# Editing a minibinder against a CdiI immunity protein domain, one mutant at a time

The target is a CdiI immunity protein domain-containing protein from Corallococcus; the sequence below may be only one domain of it. Immunity proteins of this family protect bacteria from toxins delivered by neighboring cells.

Target sequence: MSGLPPDDVLADYLAQELRPDANRAQGMLNVLASLRQGRRERWDVTGETWSLELNRARASIHSEVAIPGRSQDLPLEEFEDAIRSWLEFMELSRAH

The starting binder is an 84-residue minibinder, with a helix, a two-stranded hairpin and two more helices.

Starting binder sequence: MSEEEEVERLKEELRRVILESGGRAAVVPPKNRFIIAGAFPPEETLRGLKILIEREEDEFRKRILRELYEVFREVVRELRERRQ

Folding the sequences together gives this model.
Amino acid sequence: MSGLPPDDVLADYLAQELRPDANRAQGMLNVLASLRQGRRERWDVTGETWSLELNRARASIHSEVAIPGRSQDLPLEEFEDAIRSWLEFMELSRAH
Amino acid sequence: MSEEEEVERLKEELRRVILESGGRAAVVPPKNRFIIAGAFPPEETLRGLKILIEREEDEFRKRILRELYEVFREVVRELRERRQ
Repeated sequence: MSGLPPDDVLADYLAQELRPDANRAQGMLNVLASLRQGRRERWDVTGETWSLELNRARASIHSEVAIPGRSQDLPLEEFEDAIRSWLEFMELSRAH
Repeated sequence: MSEEEEVERLKEELRRVILESGGRAAVVPPKNRFIIAGAFPPEETLRGLKILIEREEDEFRKRILRELYEVFREVVRELRERRQ
């Protein structure tokens, strides 16, 4: 039985970085596919609000603005699953 | 944690998220977790939740989604009543 804390970091990341832009979610899925396929060993980005460190095993999400610091680390497969689910929700929520 | 305790904690989290965001939410059920965020307006959230409930094959996860749907409706109704 999982699915509770510390997923508040993941939730905020999704809502703040991916909410308005399905293309951004799809871009992340492309990065994740490259890691899964071994075309890339890691992928790191530091934004104004959030930074993300990905390798083939793990995803690490860090707030650049929270005091005290907020972060979450999870298996890459679970991060990918969350991104796919978020994209699906955006599509279902807008569709007529 | 028992199934009933998990359901109640998710409902409390959703209520908190809705109140902090002023009526916005998203409930996203990836494998082995539920992600609750203050992202989308009520009409969009309810539409998405209804479809997710219909698609969910796991009986426990489906029950959770139904419970969260009802909490969302209740809290949004309460917020609108307070603004009158």

Every structure and outcome here is a structure prediction model's opinion of the interface; none of it is a lab measurement.

In the starting model, the binder's hairpin and second helix cover a greasy patch on the target's helices. Binder Ala26 and Val28 lie against target Trp86 and Phe89, Ile35 reaches Leu10, Ala11, Leu14 and Ala82, and Ala37 meets Ala11 and Trp86. Phe40 covers Arg19, Trp86, Phe89 and Met90. On the second helix, Leu52 sits on Phe89 and Leu92. At the acidic edge, binder Arg33 forms salt bridges with target Asp7 and Glu78, and the backbone of Lys31 hydrogen-bonds to Asp81.

Each mutant below is compared with the incumbent, the best design so far, which at first is the starting binder.

## P30G/F40G

Both edits are in binder loops. Pro30 rests on target Asp81, Ala82 and Ser85, while Phe40 covers Arg19, Trp86, Phe89 and Met90.

If P30G/F40G goes ahead, the incumbent is expected to be matched as a binder of the target. It stays in place.

Gly30 keeps only a faint touch on Asp81 and Ser85, and Gly40 has no lasting contact. Lys31 now leans on Asp81. Glycine has no side chain to fill the space, so the lost contact is no surprise; the level result is not explained by it.

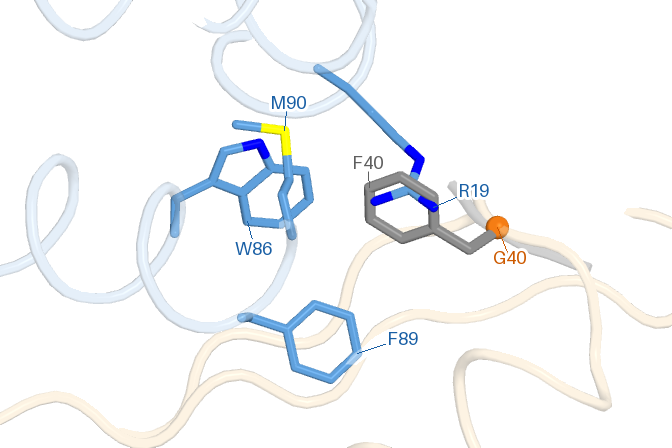
Close-up of F40G, with the old side chain in gray, the new one in orange, and target residues Arg19, Trp86, Phe89 and Met90 in blue. Here and below, any dashes link polar atoms that lie close in one sampled model; the text follows the consensus of the predictions, so the two can differ.

## A37W/R47W

Ala37, on the second strand, sits against target Ala11 and Trp86. Arg47, on the second helix, contacts Ser93 and His96 and hydrogen-bonds to the backbone of Ser93.

Bearing the A37W/R47W substitutions, the binder is predicted to bind the target far less strongly. The incumbent stays.

Trp37 actually touches more: Ala11, Leu14, Ala15 and Trp86. Trp47 contacts His96 and hydrogen-bonds to the backbone of Leu92. Elsewhere, Ala26 loses Trp86 and Phe40 loses Arg19. Crowding by the two bulky rings is a plausible cause, but the pair can't be separated.

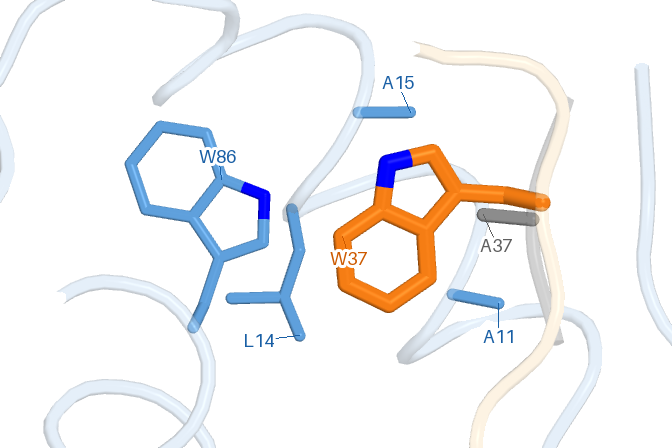
Close-up of A37W with target residues Ala11, Leu14, Ala15 and Trp86.

## I51F

Ile51, on the second helix, lies against target Leu92.

Relative to the incumbent, I51F is not predicted to alter the association with the target noticeably. The incumbent is kept.

Phe51 holds the same Leu92 contact. Both side chains are hydrophobic, which probably explains why the swap is tolerated.

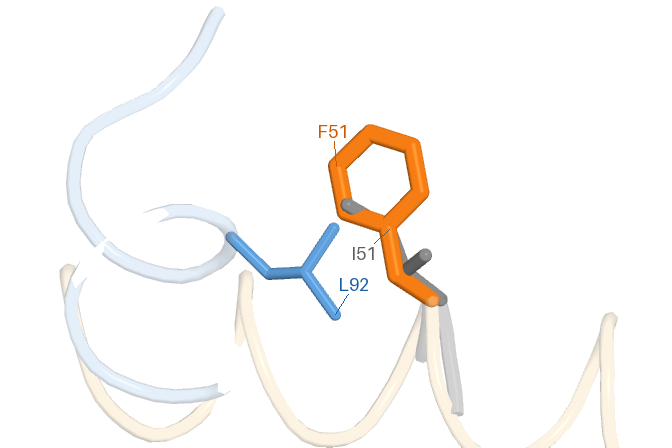
Close-up of I51F with target residue Leu92.

## P30G/F40I

This mutant pairs the Pro30 edit with a different replacement for Phe40. The old contacts are as before: Pro30 on target Asp81, Ala82 and Ser85, and Phe40 on Arg19, Trp86, Phe89 and Met90.

Mutant P30G/F40I: predicted target affinity versus the incumbent, similar. Nothing is carried forward.

Gly30 again only grazes Asp81 and Ser85, with Lys31 settling on Asp81. Ile40 contacts Pro20 and Phe89. It is still hydrophobic but has no aromatic ring, and it likely covers less of the patch for that reason.

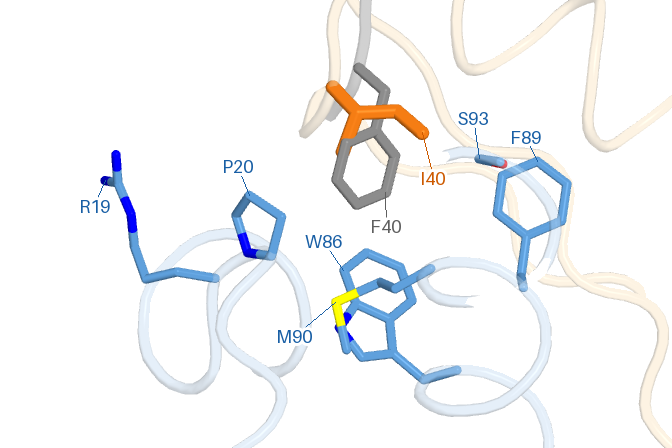
Close-up of F40I with target residues Arg19, Pro20, Trp86, Phe89, Met90 and Ser93.

## P30G/R83E

Pro30 still contacts target Asp81, Ala82 and Ser85. Arg83, near the end of the third helix, has no lasting contact with the target.

Computed P30G/R83E vs. the incumbent; outcome positive for binding. Both edits are carried forward, and this mutant becomes the incumbent.

Gly30 barely meets Asp81 and Ser85, Lys31 packs against Asp81, and Ile35 gives up Leu10. Glu83 touches nothing on the target. The contacts don't explain the gain, and the two edits can't be credited separately.

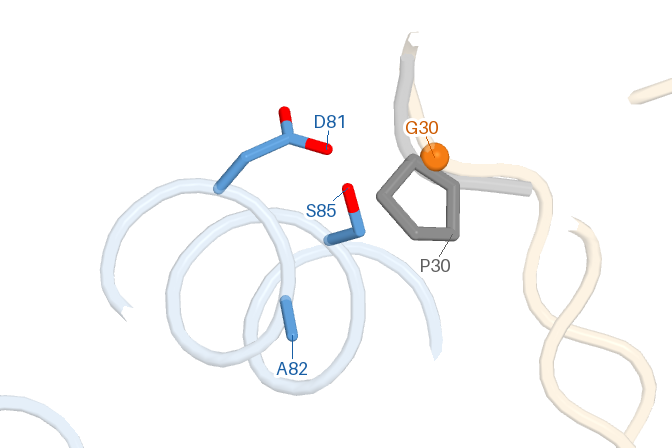
Close-up of P30G with target residues Asp81, Ala82 and Ser85.

## R9L/R33N

Arg9, on the first helix, has no lasting target contact in this incumbent. Arg33, in the hairpin loop, packs against target Asp7 and forms salt bridges with Asp7 and Glu78.

If R9L/R33N goes ahead, the incumbent is predicted to be by far the better binder of the target. It stays.

Leu9 gains target Leu4. Asn33 hydrogen-bonds to Asp7 and contacts Ser2, but the salt bridges are gone. Lys31 also loses Asp81, and Leu52 loses Leu92. Asparagine is neutral, so the lost charge pairing is the likeliest cause, though R9L came along with it.

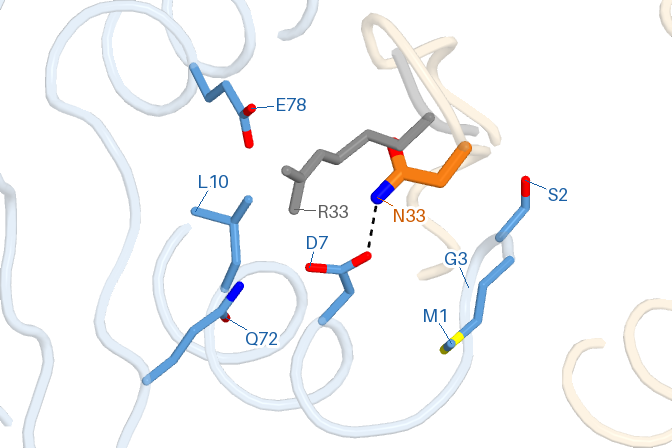
Close-up of R33N with target residues Met1, Ser2, Gly3, Asp7, Leu10, Gln72 and Glu78.

## A39Y/E44Q

Ala39, in the loop after the second strand, contacts target Ala15 and Trp86. Glu44, at the start of the second helix, hydrogen-bonds to Ser93 through its backbone and lies against Arg94.

Bearing the A39Y/E44Q substitutions, the binder is predicted to bind the target less strongly. The incumbent remains.

Tyr39 spreads over Ala15, Arg19, Pro20 and Trp86, and Gln44 contacts and hydrogen-bonds to Ser93. Against that, Ala26 loses Phe89 and Arg55 loses its salt bridge with Glu88. The added contacts evidently don't pay off, and the model doesn't show which edit is at fault.

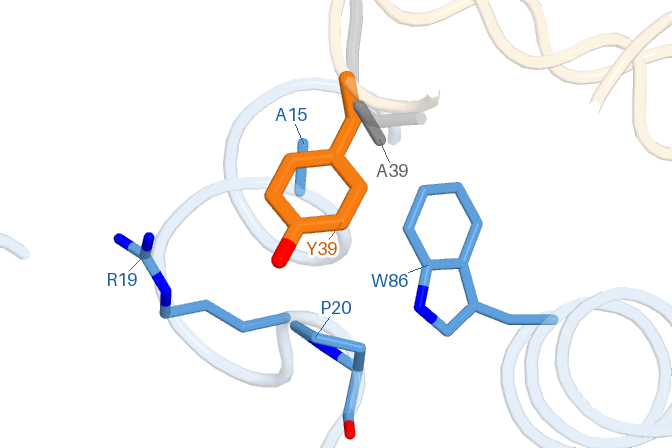
Close-up of A39Y with target residues Ala15, Arg19, Pro20 and Trp86.

## G48N

Gly48 is on the face of the second helix that looks at the target, yet it only grazes target Phe89, Leu92 and Ser93.

Relative to the incumbent, G48N is predicted to strengthen the association with the target. The edit is carried forward.

Asn48 packs against Phe89 and Leu92, hydrogen-bonds to the backbone of Phe89 and also hydrogen-bonds to Ser93. Thr45 picks up Phe89, while Glu44 loses its backbone bond to Ser93 and Arg55 its salt bridge with Glu88. A polar side chain that can hydrogen-bond where there was none is the likely reason for the gain.

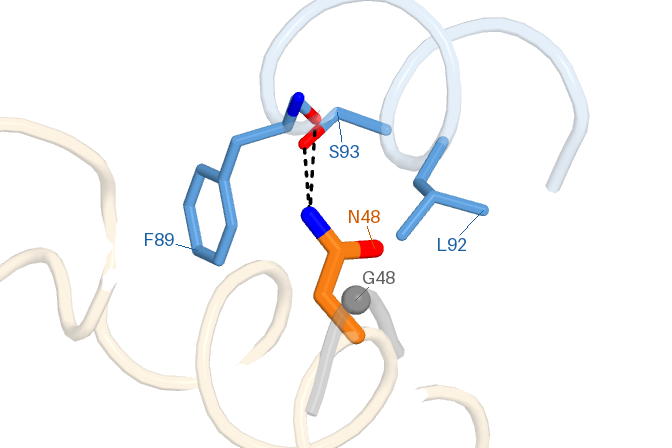
Close-up of G48N with target residues Phe89, Leu92 and Ser93.

## E44K/R47Q

Both positions are on the second helix. Glu44 now barely meets target Ser93, and Arg47 contacts His96.

Mutant E44K/R47Q: predicted target affinity versus the incumbent, higher. Both edits are carried forward.

Lys44 packs against Ser93, while Gln47 has no lasting contact. Phe40 trades Trp86 for Pro20 and Ser93, Ala39 also leaves Trp86, and Asn48 adds a hydrogen bond to the backbone of Ser93. The closer fit around Ser93 may be what helps, but the two edits share the credit.

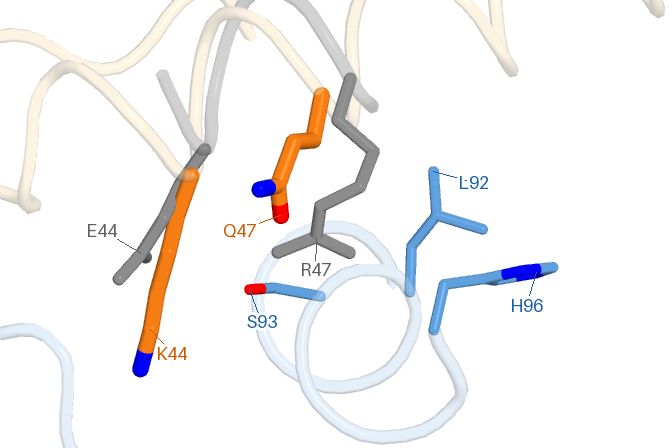
Close-up of R47Q and E44K with target residues Leu92, Ser93 and His96.

## G38N/N48E

Gly38, in the loop after the second strand, just reaches target Ala15. Asn48 contacts Phe89, Leu92 and Ser93 and hydrogen-bonds to the backbone of Phe89 and Ser93.

Computed G38N/N48E vs. the incumbent; outcome strongly negative for binding. The incumbent stays.

Asn38 does no more than Gly38 did. Glu48 keeps Phe89 and Ser93, including a hydrogen bond to Ser93, but loses Leu92 and both bonds to the target's backbone. Those losses probably matter, though G38N may contribute. Ala26 also loses Trp86, and binder Arg24 ends up near target Arg19, like charge facing like.

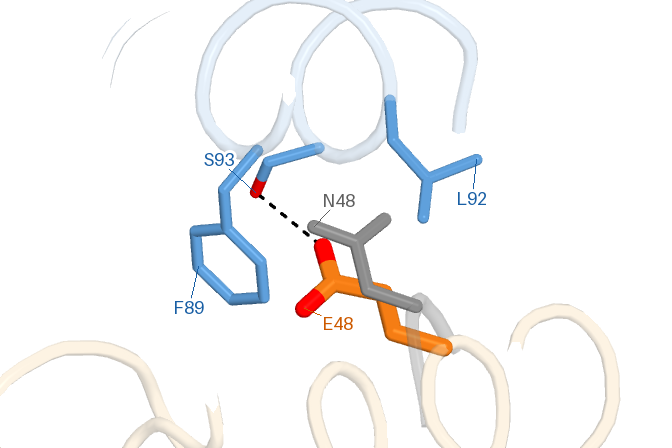
Close-up of N48E with target residues Phe89, Leu92 and Ser93.

## K44R

Lys44 lies against target Ser93.

If K44R goes ahead, the incumbent is expected to be the better binder of the target. Lysine is kept.

Arg44 hydrogen-bonds to the backbone of Met90 instead, and both it and Phe40 give up Ser93, with Phe40 returning to Trp86. The positive charge is unchanged, so charge alone can't account for the drop; the larger arginine head group settling elsewhere may.

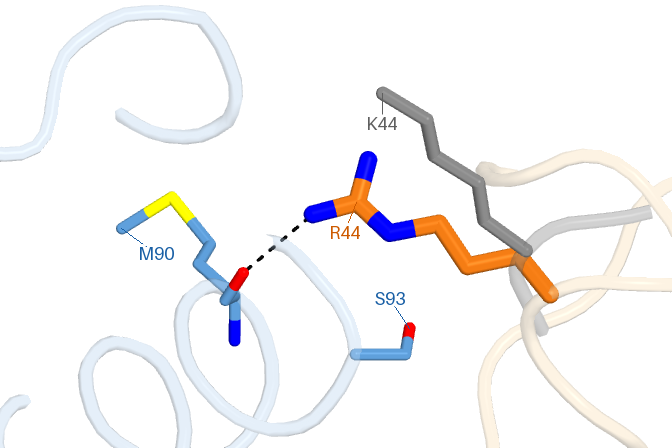
Close-up of K44R with target residues Met90 and Ser93.

## R15K

Arg15 is on the first helix and has no lasting contact with the target.

Bearing the R15K substitution, the binder is predicted to bind the target with essentially unchanged strength. The incumbent stays.

Lys15 doesn't touch the target either. The edit keeps the charge at a position away from the interface, which fits the level result.

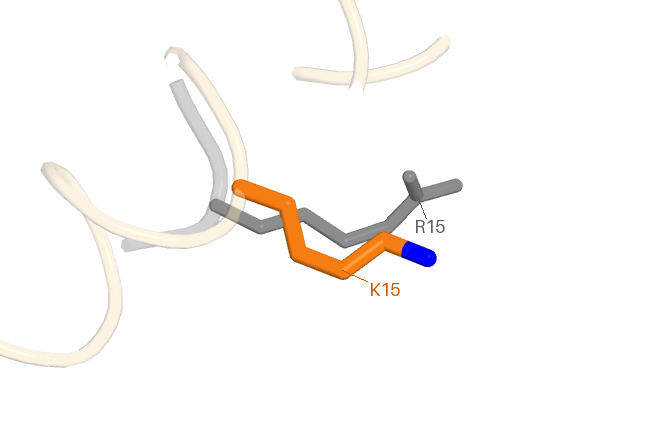
Close-up of R15K, where no target residue is close enough to be drawn.

## R33K/R55A

Arg33 holds its salt bridges with target Asp7 and Glu78. Arg55, on the second helix, only brushes Leu92 and His96.

Relative to the incumbent, R33K/R55A is predicted to weaken the association with the target. Neither edit is kept.

Lys33 keeps the contact with Asp7 and both salt bridges, while Ala55 touches nothing. Ala39 and Phe40 gain Trp86, but Phe40 leaves Ser93. With the charge pairing intact, the contacts give no clear reason for the loss or for which edit causes it.

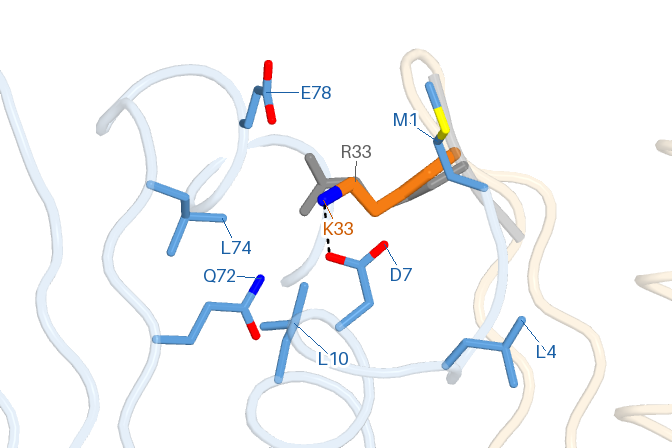
Close-up of R33K with target residues Met1, Leu4, Asp7, Leu10, Gln72, Leu74 and Glu78.

## R33V/T45I

Arg33 pairs with target Asp7 and Glu78, and Thr45, on the second helix, rests on Phe89.

Mutant R33V/T45I: predicted target affinity versus the incumbent, far lower. The incumbent stays.

The whole binder shifts on the target. Val33 has no lasting contact, Ile45 only skims Phe89, Ala39 loses Ala15, and Asn48 loses its bond to the backbone of Ser93. Valine can't pair with acids, which is the likely main problem, though T45I can't be cleared.

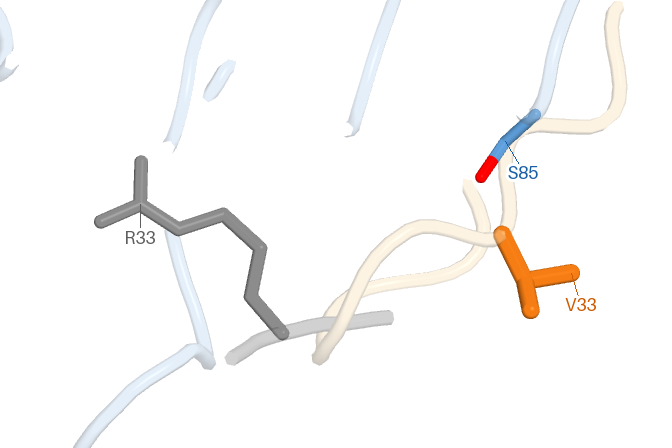
Close-up of R33V, with the old binder laid onto the new pose and target residue Ser85 drawn.

## N48A

Asn48 contacts target Phe89, Leu92 and Ser93 and hydrogen-bonds to the backbone of Phe89 and Ser93.

Computed N48A vs. the incumbent; outcome negative for binding. Asparagine stays.

Ala48 still packs against all three residues, but the hydrogen bonds are gone. Since alanine can't form them through its side chain, their loss is the likely reason. Phe40 also swaps Ser93 for Trp86.

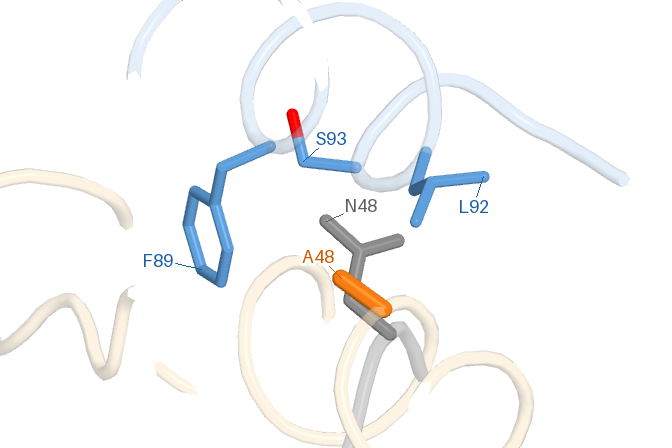
Close-up of N48A with target residues Phe89, Leu92 and Ser93.

## R33E

Arg33 is tested alone here, starting from its salt bridges with target Asp7 and Glu78.

If R33E goes ahead, the incumbent is predicted to be the better binder of the target by a wide margin. Arginine stays.

Glu33 has no lasting contact. It puts a negative charge where the target is already negative, so repulsion probably replaces attraction.

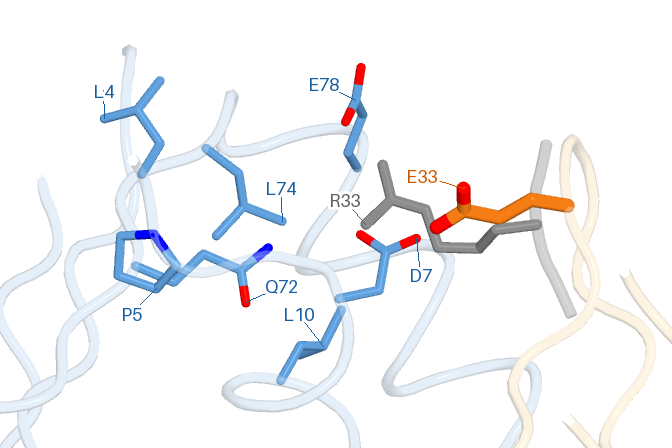
Close-up of R33E with target residues Leu4, Pro5, Asp7, Leu10, Gln72, Leu74 and Glu78.

## N32F/A39R

Asn32, in the hairpin loop, just reaches target Asp81. Ala39 packs against Ala15.

Bearing the N32F/A39R substitutions, the binder is predicted to bind the target far less strongly. The incumbent stays.

The model no longer settles on a trustworthy docking, so there are no new contacts to interpret. Both new side chains are much larger and may crowd the loops, but that is a guess.

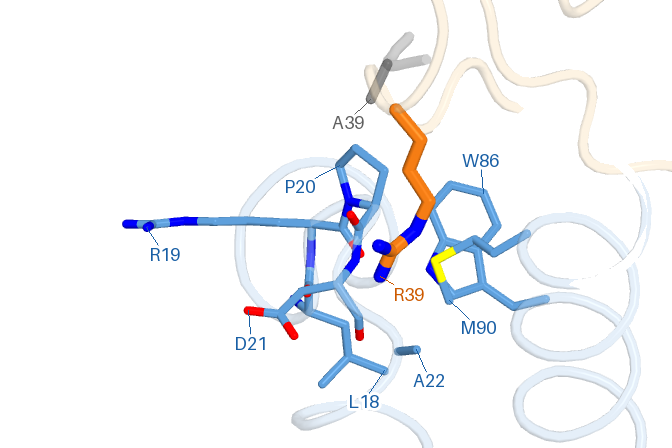
Close-up of A39R, with the mutant laid onto the earlier design's pose and target residues Leu18, Arg19, Pro20, Asp21, Ala22, Trp86 and Met90 drawn.

## N32M/R33T

Asn32 barely meets target Asp81, and its neighbor Arg33 holds Asp7 and Glu78.

Relative to the incumbent, N32M/R33T is predicted to weaken the association with the target severely. The incumbent stays.

Again the model finds no docking it can stand behind. Threonine carries no charge to pair with the acids, which is the likelier cause, though N32M may add to it.

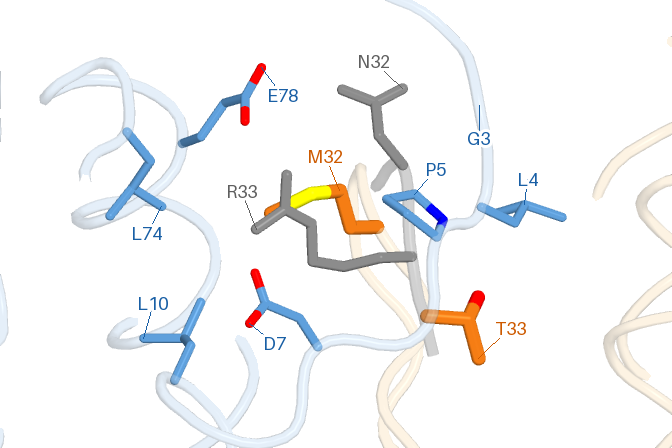
Close-up of R33T and N32M with target residues Gly3, Leu4, Pro5, Asp7, Leu10, Leu74 and Glu78.

## The final design

The overall best is the E44K/R47Q mutant, which also carries P30G, R83E and G48N. It is predicted to bind far better than the starting binder.

Final binder sequence: MSEEEEVERLKEELRRVILESGGRAAVVPGKNRFIIAGAFPPEKTLQNLKILIEREEDEFRKRILRELYEVFREVVRELREREQ

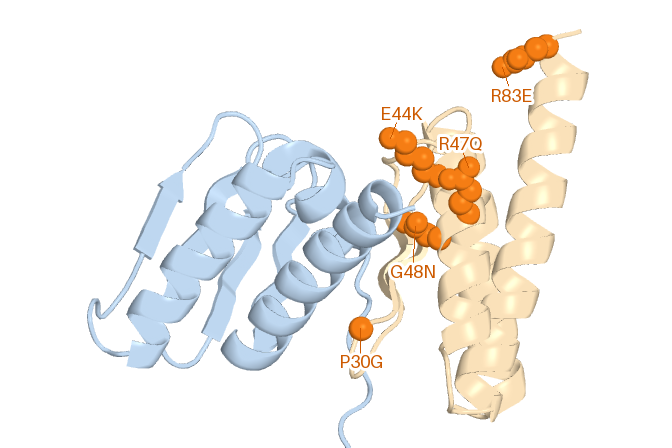
The whole final complex, with the target in pale blue, the binder in pale orange, and the side chains that differ from the start as orange spheres.

## What this target wants from a binder

The predictions favor a positive charge at binder position 33, facing target Asp7 and Glu78. Glutamate alone is far worse there, and the mutants with asparagine, valine or threonine fare as badly, each with a second edit. Lysine keeps the salt bridges, but its mutant still falls short, so arginine is the safer choice.

Position 48 favors asparagine, whose side chain fits against Phe89, Leu92 and Ser93 and hydrogen-bonds to the target's backbone. Glycine and alanine are both predicted to be weaker; glutamate is too, in a paired mutant. At position 44, lysine beside Ser93 is preferred over arginine, though its original gain is shared with R47Q.

The greasy center, target Ala11, Leu14, Trp86, Phe89 and Leu92, is covered by compact or hydrophobic side chains: Ala26, Val28, Ile35, Ala37, Ile51 and Leu52. Position 51 takes isoleucine or phenylalanine equally well. Large replacements at 37 and 39 appear only in losing pairs, so keeping alanine there is prudent rather than proven. Phe40 makes broad contact, yet its glycine and isoleucine mutants, both paired with P30G, come out level with the start, so its importance remains open.

What to avoid, then, is removing or reversing the charge at 33, giving up asparagine at 48, and assuming that more contact means better binding. The gain from P30G/R83E shows the limits of reading contacts: it is carried in the final design, but they don't explain it.